The target is ribose-5-phosphate isomerase A from Neisseria meningitidis serogroup A / serotype 4A.

Target sequence: MTTQDELKRIAAEKAVEFVPENEYIGIGTGSTINFFIEALGKSGKKIKGAVSTSKKSSELLAQYDIPVVSLNEVSGLAVYIDGADEVNHALQMIKGGGGAHLNEKIVASASEKFVCIADESKYVSRLGKFPLPVEVVESARSLVSRKLLAMGGQPELRIGYTTFYGNQIVDVHGLNIDQPLTMEDEINKITGVLENGIFARDAADVLILGTEEGAKVIYPCQG

Starting binder sequence: SMEEKFYRAAERFARRLFGNDFDDDDEQGARFPLDRMFNRTLFEGEYEVGGLRAGFEELYEEIRPLLSEEKLELFQELAEELLELFQ

Every structure and effect described here comes from a computed prediction of the interface, not from measurement.

## Trial 1: position 21

The binder mutation p.Asp21Tyr ranks about level with the starting design, which remains the parent sequence. This loop residue only grazes the target, at Lys56 as aspartate and at Lys55 as tyrosine, so the ring probably finds little to hold.

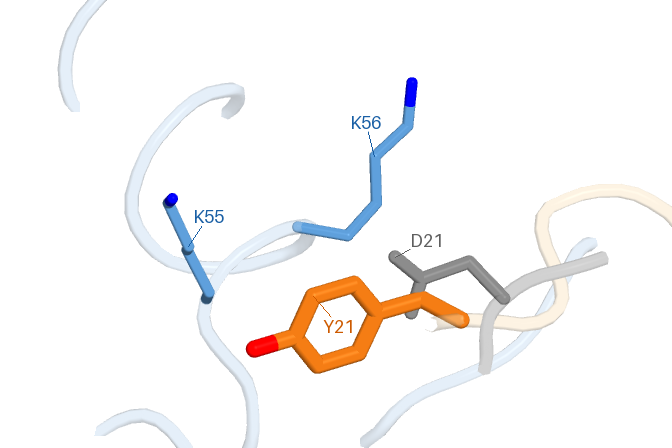
Close-up of p.Asp21Tyr, with the old side chain gray, the new one orange, and target Lys55 and Lys56 blue. Here and below, any dashes link polar atoms that lie close in one sampled model; only those that persist from model to model count as bonds in the text.

## Trial 2: position 59

With p.Leu59Val, the design scores above the parent sequence and replaces it. Neither side chain at this helix 3 position keeps any contact with the target, so the contacts do not explain the gain.

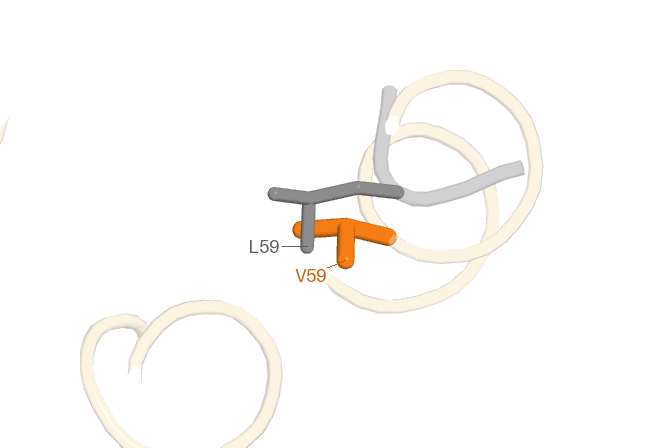
Close-up of p.Leu59Val, with no target residue near enough to draw.

## Trial 3: position 20

The p.Asn20Trp variant is predicted to bind more weakly and is dropped. In the binder's loop, asparagine rests against target Tyr161 and hydrogen-bonds to the backbone of Thr162. Tryptophan instead bonds through its own backbone to target Lys56, and binder Tyr7 loses target Arg141 and Leu157. The bulky indole seems to shift how the binder sits.

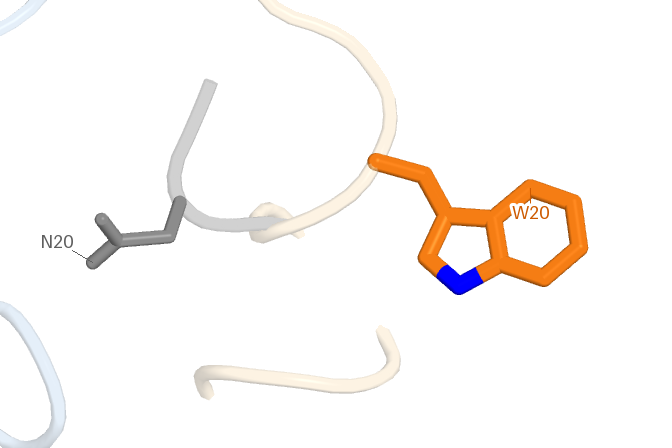
Close-up of p.Asn20Trp, with the old binder laid onto the new pose and no target residue near enough to draw.

## Trial 4: position 14

In helix 1, p.Ala14His ranks far lower and is discarded. Both residues only brush target Ile159 and Gly160, but binder Tyr7 loses target Arg141 and Leu157, and binder Arg15 leaves target Gly160. Histidine may be too large to let the helix settle here.

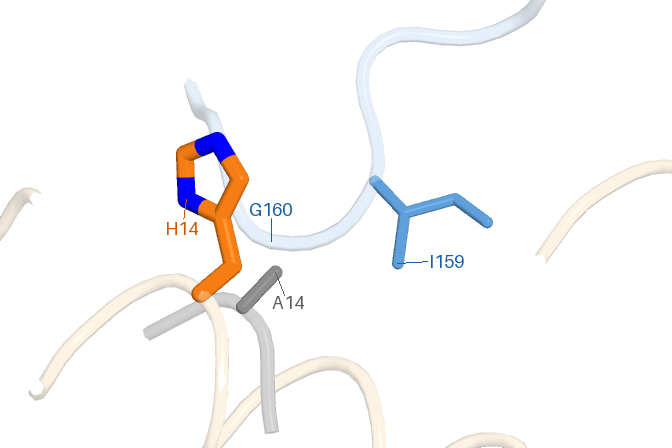
Close-up of p.Ala14His beside target Ile159 and Gly160.

## Trial 5: positions 7, 25 and 38

The combination p.Tyr7Glu + p.Asp25Trp + p.Phe38Tyr underperforms in silico and is not kept. Binder Glu7 retains neither the tyrosine's hydrogen bond to target Arg141 nor its packing against Leu157. In helix 2, Trp25 gives up the aspartate's hydrogen bonds with target Ser31 and merely skims Gly97, while either ring at position 38 lies against target Ile159. The first two mutations look more costly, though neither is isolated.

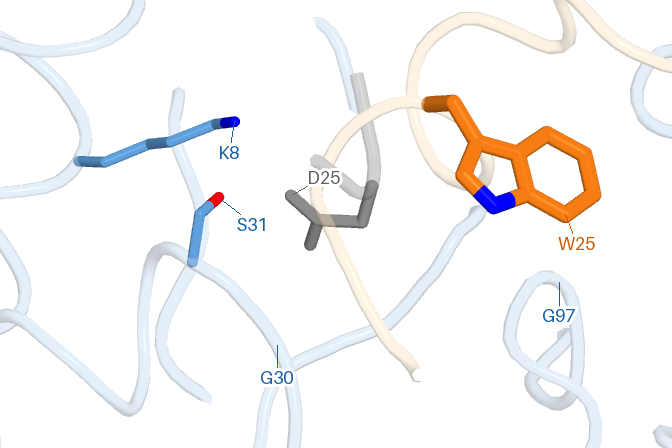
Close-up of p.Asp25Trp with target Lys8, Gly30, Ser31 and Gly97.

## Trial 6: position 31

The p.Arg31Tyr variant scores about the same, and the parent sequence stands. Both residues at this helix 2 position lean on target Arg158 and hydrogen-bond to the Ile159 backbone. Tyrosine removes a positive charge beside Arg158, but losses elsewhere, including the bond from binder Tyr7 to target Arg141, may offset that relief.

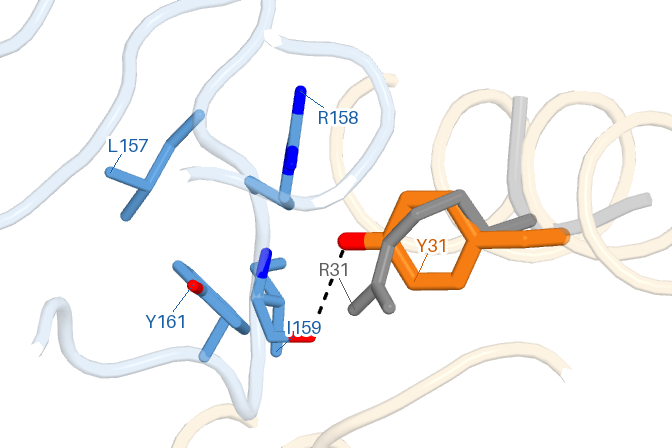
Close-up of p.Arg31Tyr with target Leu157, Arg158, Ile159 and Tyr161.

## Trial 7: positions 11, 20 and 26

With p.Glu11His + p.Asn20Leu + p.Asp26Tyr, the design is predicted to bind worse and is set aside. Binder His11 meets target Gly160 as glutamate does. Binder Leu20 loses the hydrogen bond to target Thr162 and most of the Tyr161 contact. Binder Tyr26 in helix 2 sheds a like-charge approach to target Asp5, but also a salt bridge with Lys8. Lost polar pairing could contribute, but the effects cannot be separated.

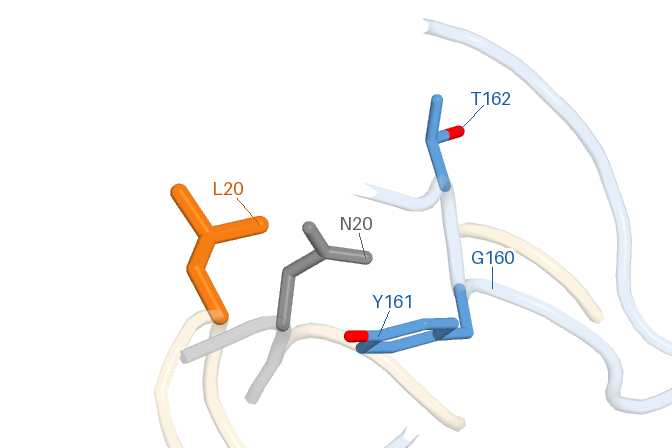
Close-up of p.Asn20Leu with target Gly160, Tyr161 and Thr162.

## Trial 8: position 35

The p.Asp35Gln variant is predicted to bind more tightly and becomes the parent sequence. Aspartate in helix 2 touches target Arg158 and bonds to the Ile159 backbone, but sits near the equally negative Asp171. Glutamine gives up that backbone bond, hydrogen-bonds to target Asp171 and lies across Leu157 and Arg158. Exchanging repulsion for a hydrogen bond plausibly helps in this background.

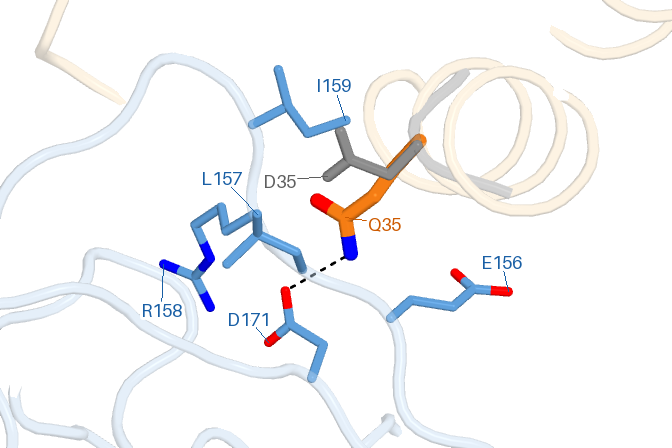
Close-up of p.Asp35Gln with target Glu156 through Ile159 and Asp171.

## Trial 9: position 28

Also in helix 2, p.Gln28Ile ranks slightly higher and is carried forward. Isoleucine keeps the glutamine's contact with target Gly97 and adds Phe130. A nonpolar side chain probably suits that aromatic ring better than an amide does.

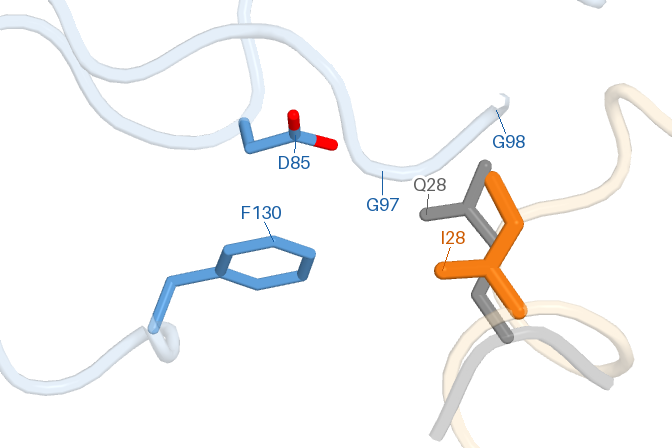
Close-up of p.Gln28Ile with target Asp85, Gly97, Gly98 and Phe130.

## Trial 10: positions 10, 31 and 39

The combination p.Ala10Lys + p.Arg31Leu + p.Asn39Phe scores far below the parent sequence and is dropped. Beforehand, binder Ala10 in helix 1 grazes target Ile159, and binder Arg31 contacts target Gly97 and Arg158. Binder Asn39 in helix 2 lies against target Glu156 and Leu157, bonding to the latter's backbone. The variant cannot be placed reliably, so its contacts are unknown. Crowding at position 10 and lost hydrogen bonding are only possible causes.

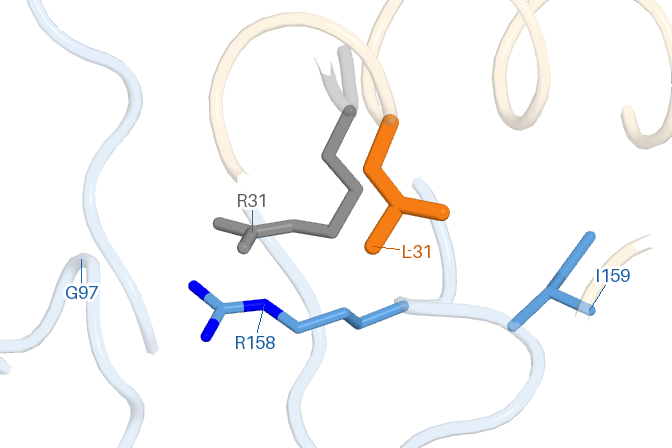
Close-up of p.Arg31Leu with target Gly97, Arg158 and Ile159.

## Trial 11: positions 22, 35 and 43

The combination p.Phe22Val + p.Gln35Asp + p.Phe43Arg outperforms the parent sequence in silico, and all three mutations are kept. In the binder's loop, Phe22 rests on target Gly98 and Tyr161, whereas valine hardly reaches Gly98. Binder Asp35 recovers its bond to the target's Ile159 backbone, along with its like-charge approach to Asp171. Position 43 in helix 2 has no lasting target contact either way. Binder Phe32 gains target His173, but the contacts offer no clear explanation, especially as glutamine alone ranks above aspartate in trial 8.

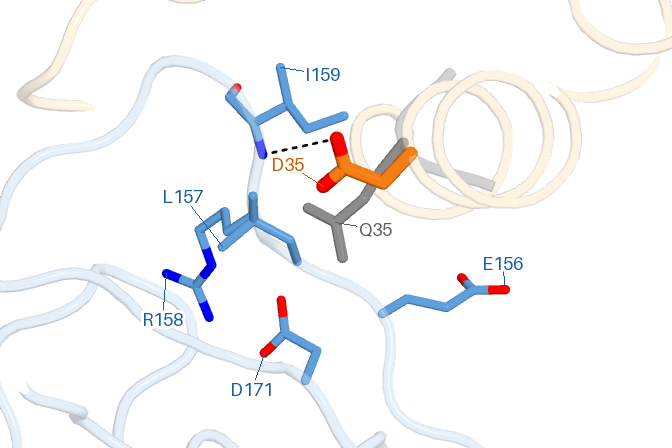
Close-up of p.Gln35Asp with target Glu156 through Ile159 and Asp171.

## Trial 12: positions 15, 25 and 35

With p.Arg15Ser + p.Asp25Trp + p.Asp35Ile, the design is predicted to bind far more weakly and is discarded. Binder Ser15 keeps little of the arginine's contact with target Gly160. Binder Trp25 lies against target Asp85, Lys122 and Phe130, forfeiting the aspartate's salt bridges with Lys8 and Lys122 and its hydrogen bond to Gln4. Binder Ile35 touches target Arg158 and Ile159, but its side chain cannot hydrogen-bond. Taken together, the new packing appears a poor substitute for the polar contacts.

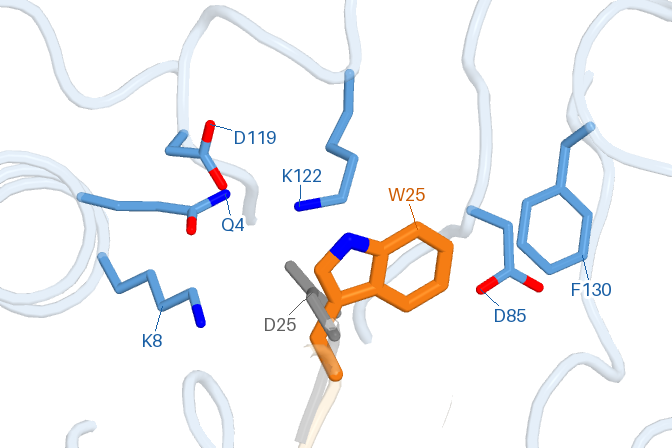
Close-up of p.Asp25Trp with target Gln4, Lys8, Asp85, Asp119, Lys122 and Phe130.

## Trial 13: position 32

The mutation p.Phe32Met leaves the ranking essentially unchanged and is not adopted. From helix 2, phenylalanine covers target Phe130, Pro131, Asp171 and His173, while methionine keeps only Phe130 and Pro131. That nonpolar patch may be the part that matters.

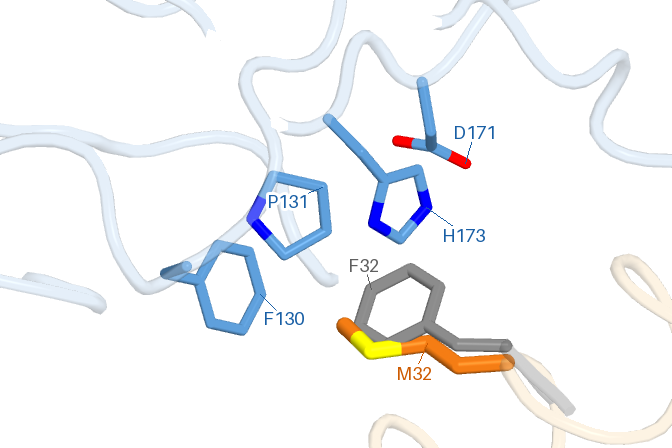
Close-up of p.Phe32Met with target Phe130, Pro131, Asp171 and His173.

## Trial 14: position 20

The p.Asn20Asp variant scores on a par with the parent sequence, which stays. Aspartate loses the bond to the target's Thr162 backbone and only brushes Tyr161. Those contacts therefore seem dispensable here, and the earlier tryptophan and leucine variants may suffer more from bulk or nonpolar character.

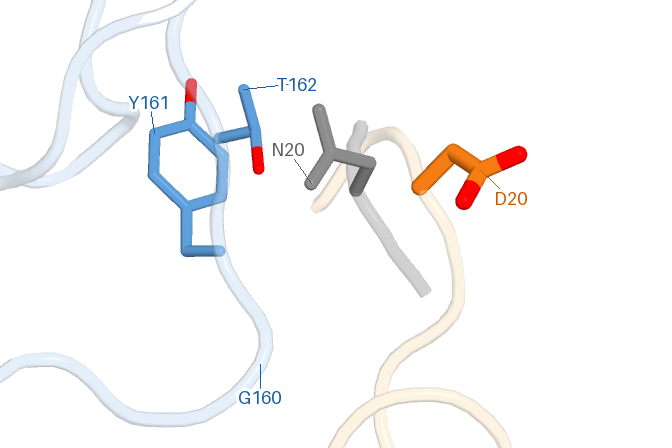
Close-up of p.Asn20Asp with target Gly160, Tyr161 and Thr162.

## Trial 15: position 22

The reversion p.Val22Phe ranks about the same, so valine is retained. Phenylalanine trades a faint contact with target Gly98 for packing against Tyr161. Valine is thus unlikely to account for the gain in trial 11, leaving binder Arg43 a candidate, although it is never tested alone.

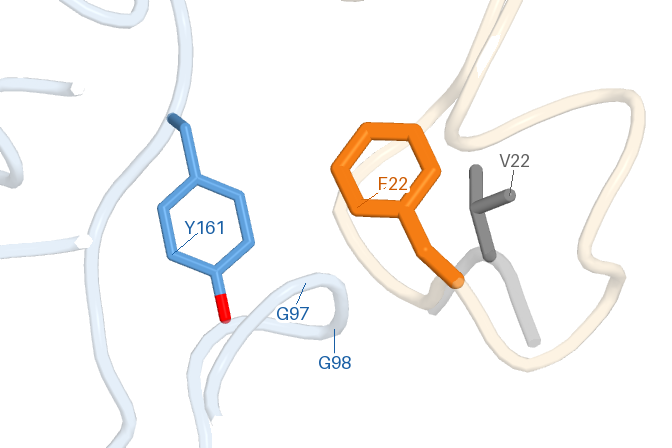
Close-up of p.Val22Phe with target Gly97, Gly98 and Tyr161.

## The overall best design

The best design comes from trial 11 and ranks far higher than the start, with a confidently predicted interface. It carries p.Phe22Val + p.Gln28Ile + p.Phe43Arg + p.Leu59Val, with position 35 back at aspartate.

Final binder sequence: SMEEKFYRAAERFARRLFGNDVDDDDEIGARFPLDRMFNRTLREGEYEVGGLRAGFEEVYEEIRPLLSEEKLELFQELAEELLELFQ

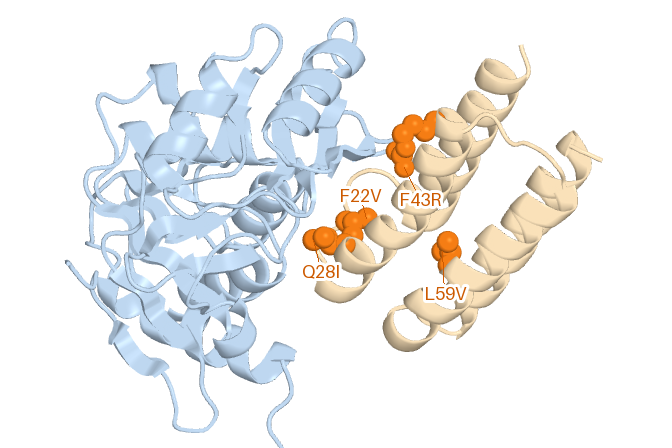
The whole final complex, with the target pale blue, the binder pale orange, and side chains that differ from the start as orange spheres.

## What this target wants from a binder

The predictions favor two helices seated along target Glu156 to Gly160. Binder helix 1 supplies Tyr7, Glu11 and Arg15, and seems to need a small residue at 14. Helix 2 supplies an aromatic ring at 38 and hydrogen-bonding side chains at 31 (arginine or tyrosine), 35 (aspartate or glutamine) and 39 (asparagine). Near target Phe130, the predictions favor nonpolar binder residues: isoleucine at 28, by a slight margin, and phenylalanine or methionine at 32. In the final model, binder Asp23 pairs with target Lys56, and binder Asp25 with target Lys8 and Lys122, while a compact polar residue suits binder position 20.

The predictions argue most directly against histidine at 14 and tryptophan at 20. Glutamate at 7, tryptophan at 25 and purely nonpolar replacements at 31, 35 and 39 also look unfavorable, but are seen only alongside other mutations. Positions away from the interface deserve attention too, since valine at 59 improves predicted binding without any lasting contact with the target.